Substitutions in a minibinder against mosquito odorant-binding protein 5

Target, odorant-binding protein 5 from Culicidae: MSWKARNVKRIFPFRRCLWIGSLLLLGTVRGPTPTEGKATVEQMMKSGEMIRSVCLGKTKVSEELANGLRESKFADVKELKCYVNCVMEMMQTMKKGKLNYDASVKQIDTIMPDELAGPMRAALDICRNAADGIKNNCEAAYAMLQCLSKNNPKFIFP

Starting minibinder, 63 residues: DDDDDDDDSVRMMMMQLLMRLLKMLKKDGDDPEEFEKLLKLLKNDPGLREFYPKVKAIYASMQ

Backbone model:
């Protein structure tokens, strides 16, 4: 089992300087946390894991196909498209095949860290109409996913 | 009653998500294995463990 060697690559700029003891700065304004209510990356991943577990079970799609979405492998498989719809409905991004823009922005601002939230919001704006005219809910969600993946270089999906 | 808005907002979102997941499991499912997988995720994660007793009680009360 690989240990968490990947985490050592995430460098906090504050760590590259010489540390001089501990400073007790009470009430200091930091400005780098403008997103009130934003979850950490870990909290976002936990919510995604719960959604993934339930949606894999509901749709019976293979984990291999679901994992392929992270590599832009958009297989033409009905169970995969309905897995995407299940995930997006749980995230309140899609409802009955239509983008719920206000709910999507609220979810993004609540659960996604800033470095991921900004690009996702920008992609939502570009993709606002990507599901228009598609009657099948699974197909509509799948079209939305592909648009978001294309327009967000930091796109992630459970 | 507005203290710690960051944690309260995330906690509320998590509980709302869990409620949606439970409704889906009850509506579509007679698959208790999926519910047990969800319970294991809650119980085994320090950040999610606080939701375990409430989720278990709510699911048991759902018809």
């Amino acid at each position: 089992m690989s240990w968490k060697a990947r985490n050592v690559k995430r460098i906090f700029p504050f760590r590259r300087c010489l540390w001089i003891g501990s400073l007790l700065l009470l009430g200091t304004v930091r400005g780098p946390t403008p997103t009130e209510g934003k979850a950490t990356v870990e909290q976002m991943m936990k919510s995604g894991e719960m959604i993934r577990s339930v949606c894999l079970g509901k749709t019976k799609v293979s984990e291999e196909l679901a994992n392929g979405l992270r590599e832009s492998k958009f297989a033409d498989v009905k169970e995969l498209k309905c897995y995407v719809n299940c995930v997006m409905e749980m995230m309140q991004t899609m409802k009955k095949g239509k983008l719920n823009y206000d709910a999507s922005v609220k979810q993004i601002d609540t659960i996604m860290p800033d470095e991921l939230a900004g690009p996702m919001r920008a992609a939502l704006d570009i993709c606002r109409n990507a599901a228009d005219g598609i009657k099948n809910n699974c197909e509509a969600a799948y079209a939305m996913l592909q648009c978001l993946s294309k327009n967000n270089p930091k796109f992630i999906f459970p | 009653d507005d203290d710690d808005d960051d944690d309260d907002s995330v906690r509320m979102m998590m509980m709302q998500l869990l409620m949606r997941l439970l409704k889906m499991l009850k509506k579509d499912g007679d698959d208790p294995e999926e519910f047990e997988k969800l319970l294991k995720l809650l119980k085994n994660d320090p950040g999610l463990r606080e939701f375990y007793p409430k989720v278990k009680a709510i699911y048991a009360s759902m018809q």

All structures and binding outcomes described here were computed, and none rests on an experimental measurement.

Trial 1. R20Y/L21M changed neighboring residues in helix 1 of the binder. In the starting design, which served as the first parent sequence, R20 lay against target M90 and Q92 and formed hydrogen bonds to Q92 and the backbone of M90. L21 rested on the target's hydrophobic M50, V54 and M90. Predicted binding was greatly reduced, and the pair was discarded. The variant could not be placed reliably on the target, so its contacts were unknown. Tyrosine may have failed to reproduce the hydrogen bonds of arginine, or methionine may have fitted less well than branched leucine, but the two effects could not be separated.

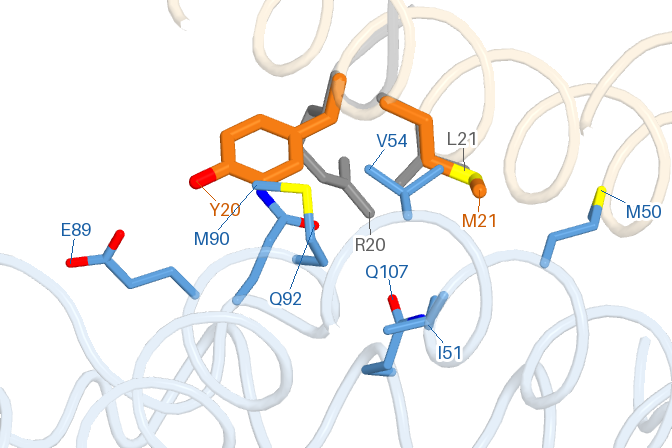
R20Y/L21M near target M50, V54, M90 and Q92, with old side chains in gray, new ones in orange and target residues in blue. Dashes in these pictures mark polar contacts in a single prediction; the description keeps to bonds found in a majority of the models.

Trial 2. R20M altered only the helix 1 arginine that contacted target M90 and Q92, leaving binder L21 in place. It was predicted to diminish binding severely and was not retained. No dependable model of the complex emerged. Methionine is long and flexible, like the stem of arginine, but has neither a charge nor a side-chain hydrogen-bond donor. Nonpolar contact alone therefore seemed insufficient at this position.

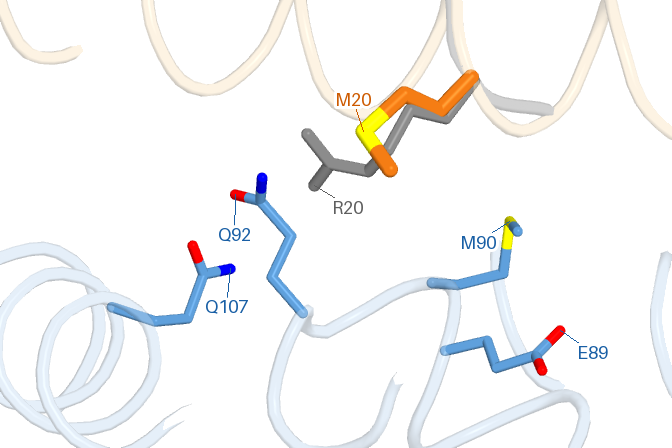
R20M with target E89, M90, Q92 and Q107.

Trial 3. D6I fell in the run of aspartates preceding helix 1, where D6 had no consistent contact with the target. Predicted binding was improved, and this variant became the parent sequence. The new isoleucine only grazed target Q43, while binder M14 lost its packing against target S47. These contacts did not explain the gain. Removing a charge from a very acidic segment may have altered how that segment sat beside the target, although this remained conjecture.

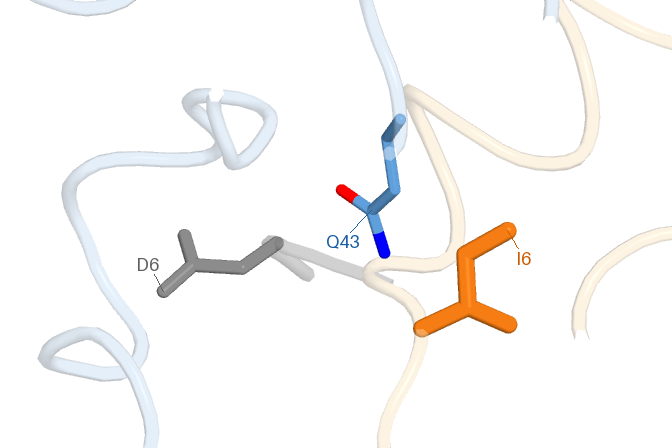
D6I beside target Q43.

Trial 4. L41E replaced a helix 2 leucine that lay against target M50. The substitution was expected to hurt binding badly, so L41 was kept. The binder no longer adopted a well-defined position on the target. Target M50 was also contacted by binder L21, and a carboxylate beside this nonpolar cluster would probably have lost contact with water without gaining a partner. Repulsion from the adjacent target E49 may have added to the cost.

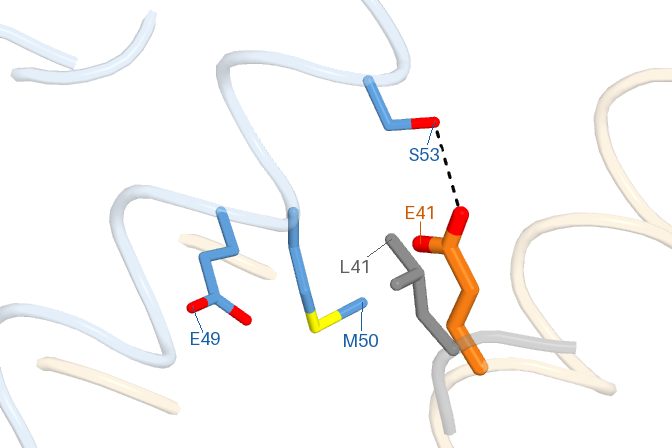
L41E with target E49, M50 and S53.

Trial 5. L21K changed the helix 1 leucine seated among target M50, V54 and M90. A large reduction in binding was predicted, and the parent sequence stayed as it was. The modelled arrangement was too uncertain for contacts to be assigned. Lysine has a partly aliphatic side chain, but its ammonium group needs water or a polar partner, which those target side chains could hardly supply. Placing a charge within the hydrophobic center of the interface was the likely cause.

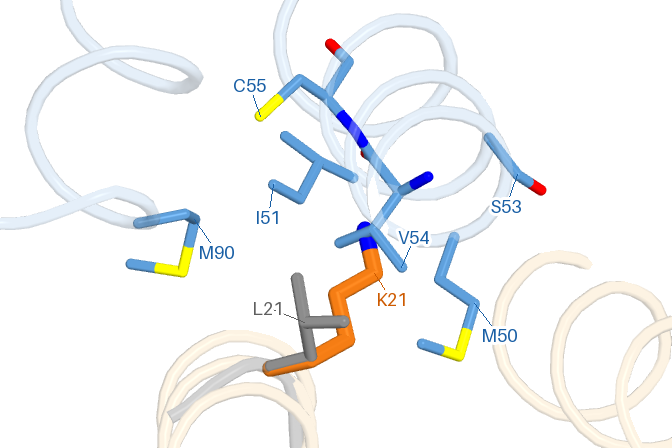
L21K among target M50, I51, V54 and M90.

Trial 6. R20F/L25V combined two substitutions in helix 1. R20 had been hydrogen-bonded to target Q92 and the M90 backbone, and L25 had rested on target V54. Together they were predicted to diminish binding sharply, and neither was carried forward. No trustworthy bound structure was obtained. Phenylalanine cannot donate side-chain hydrogen bonds, so the loss of arginine could have been sufficient, as it was in trial 2. Valine is shorter than leucine and less favorable in a helix, but its own effect was not isolated.

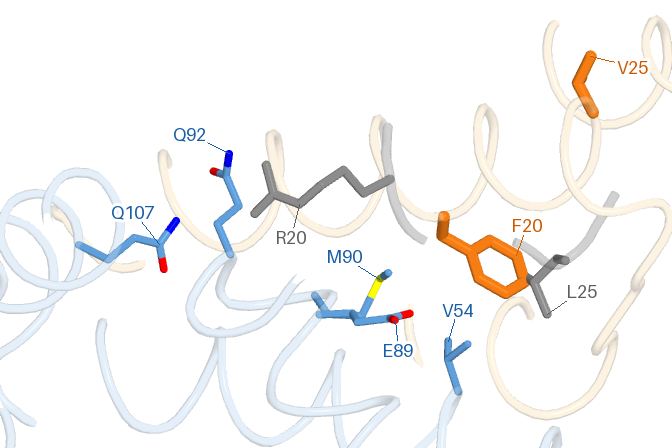
R20F/L25V with target V54, M90 and Q92.

Trial 7. R20K exchanged one basic residue for another at the site where arginine packed against, and hydrogen-bonded to, target M90 and Q92. Predicted binding was strongly reduced, and arginine was retained. This complex could be modelled, and K20 still lay against M90 and Q92, but the hydrogen bonds were absent. Binder L41 gained a contact with target E49. Because both charge and packing partners were preserved, the loss pointed to the guanidinium group itself, whose longer reach and planar array of donors probably suited this site better than the amine of lysine.

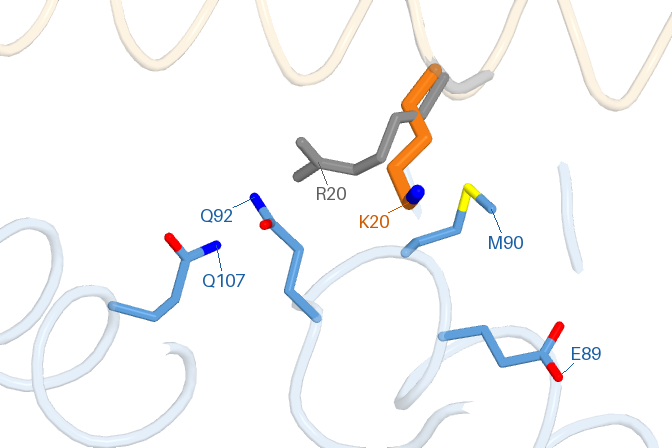
R20K with target E89, M90, Q92 and Q107.

Trial 8. E34L was made in helix 2, where the glutamate had touched only target G57. It was predicted to boost binding and joined D6I in the parent sequence. L34 lay across target V54, G57 and K58, and binder M24 gained a backbone hydrogen bond to K58. Glycine leaves an open patch on a helix surface, flanked here by a valine and the aliphatic stem of a lysine. Leucine probably covered this largely nonpolar patch better than glutamate, with its short stem and strongly hydrated carboxylate.

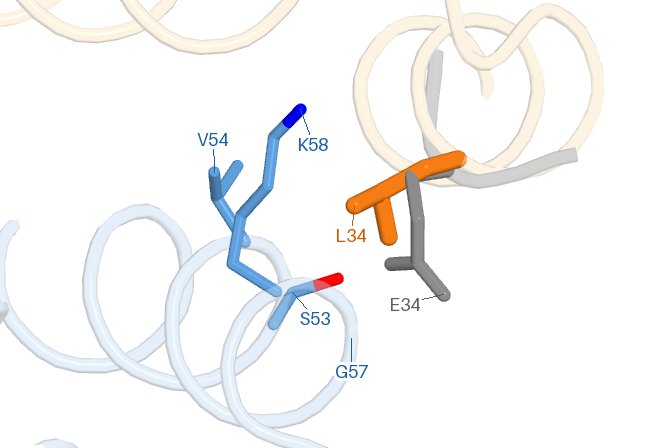
E34L with target S53, V54, G57 and K58.

Trial 9. R20T put a short, polar residue in place of the helix 1 arginine that bonded to target Q92 and the M90 backbone. The substitution was expected to hurt binding greatly and was dropped. The prediction did not settle on a credible binding mode. Although threonine can donate a hydrogen bond, its hydroxyl sits close to the main chain and probably could not reach the partners of arginine. Its branched side chain is also a comparatively poor fit for a helix.

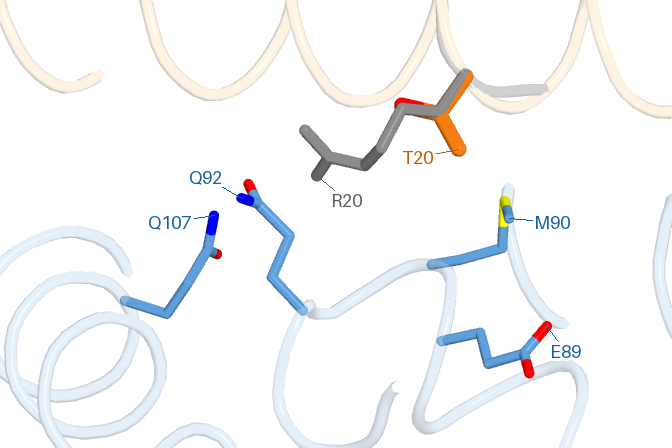
R20T with target E89, M90, Q92 and Q107.

Trial 10. R20K was examined again, now in the parent sequence containing L34, with R20 still engaging target M90 and Q92. Predicted binding was once more greatly reduced, and the substitution was rejected. As before, lysine touched both target residues without hydrogen-bonding to either. Binder M14 gained packing against target S47 and M50, as did binder L41 against M50, but these additions did not compensate. The agreement between two backgrounds strengthened the inference that this site depended on the hydrogen-bonding geometry of arginine.

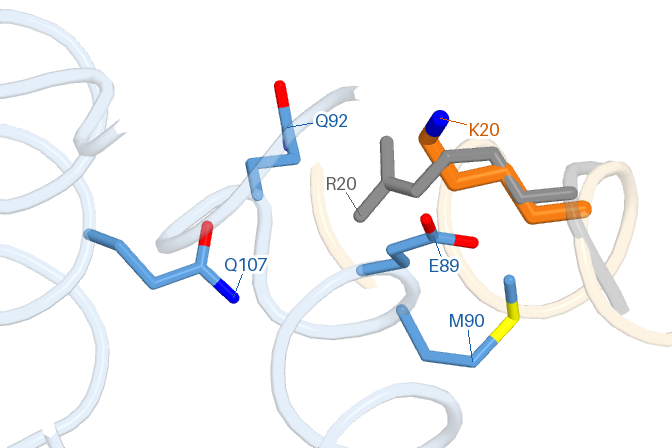
R20K beside target M90 and Q92, with E89 and Q107 also drawn.

Trial 11. L34R replaced the helix 2 leucine that covered target V54, G57 and K58. Predicted binding was essentially unchanged, and L34 remained in the parent sequence. R34 lay against G57 and K58 and formed a hydrogen bond to the V54 backbone. Binder L41 gained contact with target M50, while binder M24 lost its backbone hydrogen bond to K58. The long stem of arginine apparently supplied some of the coverage that leucine had given, and the other gains and losses may have balanced. Position 34 thus did not require a strictly hydrophobic residue.

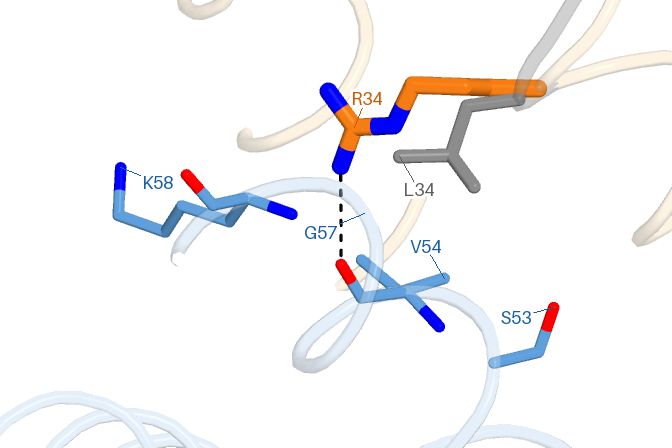
L34R with target S53, V54, G57 and K58.

Trial 12. M14F/G47E paired a substitution in helix 1 with one in the loop after helix 2. M14 had made only glancing contact with target Q43, S47, M50 and I111, and G47 had no persistent contact. Predicted binding was greatly improved, and both substitutions entered the parent sequence. F14 packed against target Q43, K46 and M50, while E47 contacted and hydrogen-bonded to Q43 and formed a salt bridge with K46. Binder S9, M13 and L41 gained contacts with target G37, A39 and M50, respectively, whereas binder L17 lost target M90 and binder L48 lost target K46. The rigid aromatic ring may have filled space that methionine occupied loosely, and the carboxylate complemented the nearby amide and amine. Neither substitution was made alone, so the gain belonged to the pair.

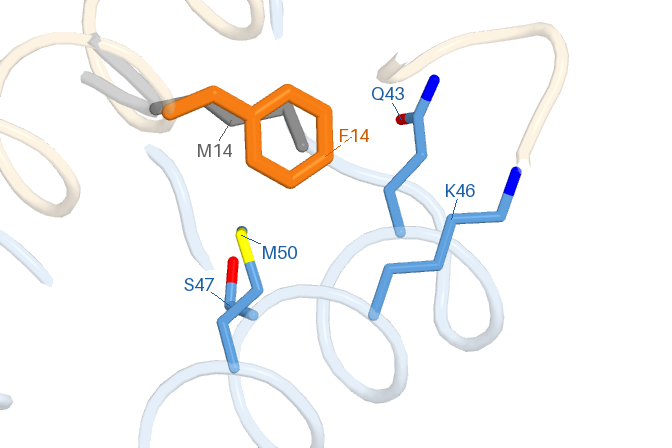
M14F with target Q43, K46, S47 and M50.

Trial 13. E47K reversed the charge of the loop residue that was hydrogen-bonded to target Q43 and paired with target K46. It was predicted to diminish binding substantially, and E47 was kept. K47 lost those interactions and instead formed a salt bridge with target E42. Binder S9, V10 and M13 lost contacts with target G37, Q43 and A39, respectively, while binder M13, L17 and L48 gained others with target T110, M90 and K46. Repulsion from K46 and a slight shift of helix 1 were plausible explanations. The result favored an acid over a base here, but did not show how much of the gain in trial 12 came from G47E.

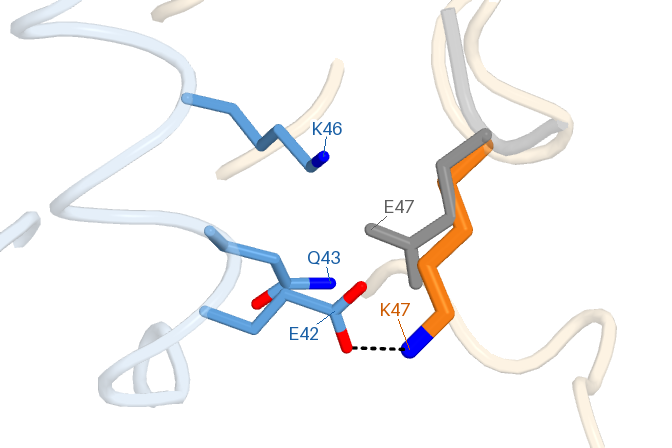
E47K with target E42, Q43 and K46.

Trial 14. S9R lay at the start of helix 1, where serine touched target G37 and formed a hydrogen bond to its backbone. No appreciable change in binding was predicted, and serine was retained. R9 kept the contact with G37 and reached target I111, but did not make the hydrogen bond. At this edge of the interface, added packing may have offset the lost polar interaction.

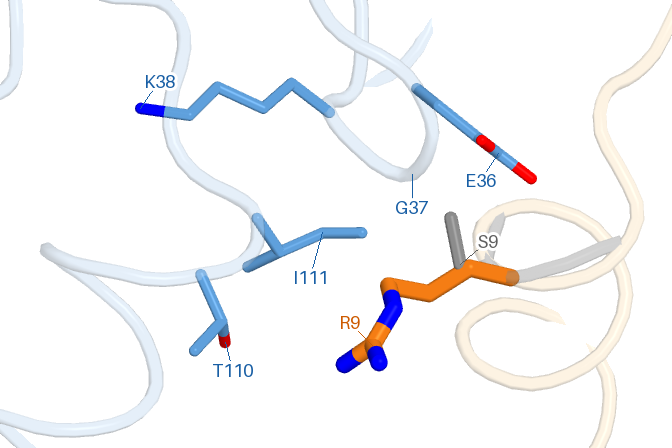
S9R with target G37, K38, T110 and I111.

Trial 15. M24L altered a helix 1 residue that rested on target K58, C86 and M90 and made a backbone hydrogen bond to K58. Predicted binding stayed about the same, so the parent sequence kept methionine. L24 preserved the hydrogen bond and the packing against K58 and M90, while exchanging C86 for V54. Binder L17 also regained contact with target M90. This site appeared to accept either medium-sized hydrophobic side chain, and a bond made through the main chain would not be expected to depend much on the choice.

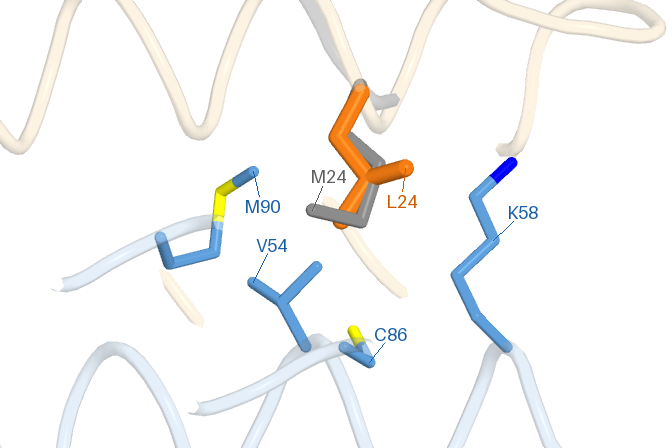
M24L among target V54, K58, C86 and M90.

Trial 16. K37R changed a helix 2 lysine that only brushed target S53. It was expected neither to help nor to hurt binding noticeably and was not adopted. R37 made the same marginal contact. In contrast to position 20, lysine and arginine seemed interchangeable here, probably because neither had a specific hydrogen-bonding partner on the target.

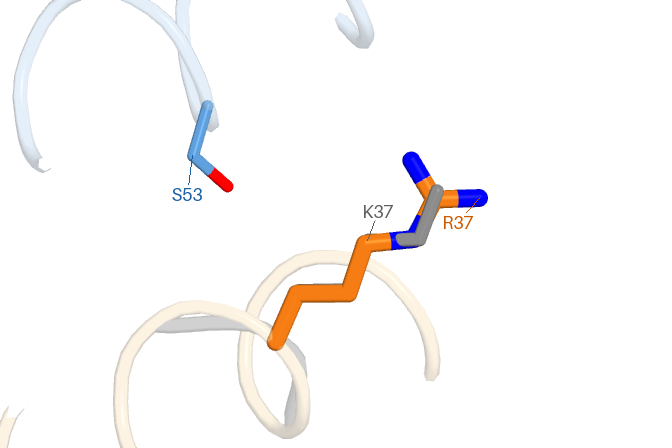
K37R beside target S53.

Trial 17. Q16M replaced a helix 1 glutamine that had no stable contact with the target. Predicted binding was practically unchanged, and Q16 was left in place. Methionine likewise made no lasting contact. Although it lay between binder M13 and L17 in the sequence, this side chain apparently did not face a surface on which added hydrophobicity could be useful.

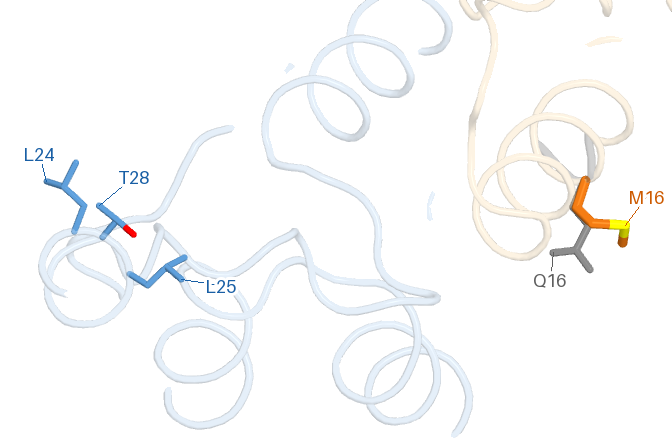
Q16M with the target's L24, L25 and T28.

Trial 18. S61N was located near the binder's C terminus in helix 3, where serine did not consistently touch the target. The predicted effect on binding was negligible, and the parent sequence was retained. N61 also remained outside the interface, which probably explained why an exchange of small polar residues mattered so little.

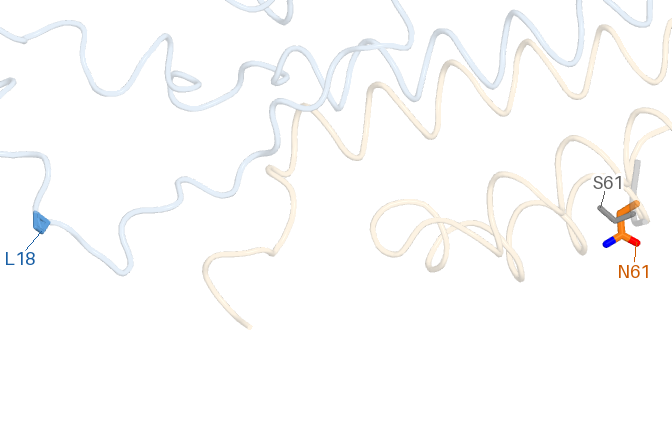
S61N with the target's L18.

The best design was the variant from trial 12, which carried D6I/M14F/E34L/G47E relative to the start. Its predicted binding was greatly improved over that of the starting design, and its interface was modelled with confidence.

Final sequence: DDDDDIDDSVRMMFMQLLMRLLKMLKKDGDDPELFEKLLKLLKNDPELREFYPKVKAIYASMQ

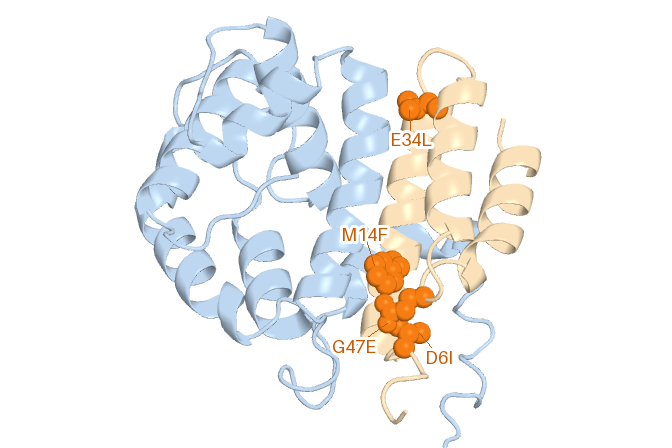
The final complex, with the target in pale blue, the binder in pale orange and the side chains that differ from the start as orange spheres.

Overall, the predictions favored a hydrophobic binder face laid over target I51, M50, V54 and M90, with specific polar interactions at its edges. Binder L17, L18, L21, M24, L25, L38, L41 and L48 formed this face, although several of them were never varied. Leucine was favored over the charged residues tried at positions 21 and 41, while position 24 accepted methionine or leucine. Position 34 favored a side chain able to lie over target G57 and its neighbors, with leucine preferred to glutamate and arginine comparable to leucine.

At one edge, the predictions favored arginine at binder position 20, hydrogen-bonded to the backbone of target M90, and every variant lacking it fared far worse. At the other, they favored aromatic F14 together with acidic E47 around target Q43 and K46, where binder D45 also formed a salt bridge with K46. Isoleucine was preferred to aspartate at binder position 6 for reasons the contacts left unclear, and the substitutions tried at positions 9, 16, 37 and 61 made little difference. The changes to avoid, according to the predictions, were replacing R20 even with lysine, introducing charge into the cluster around target M50, and placing a positive charge at binder position 47, beside target K46.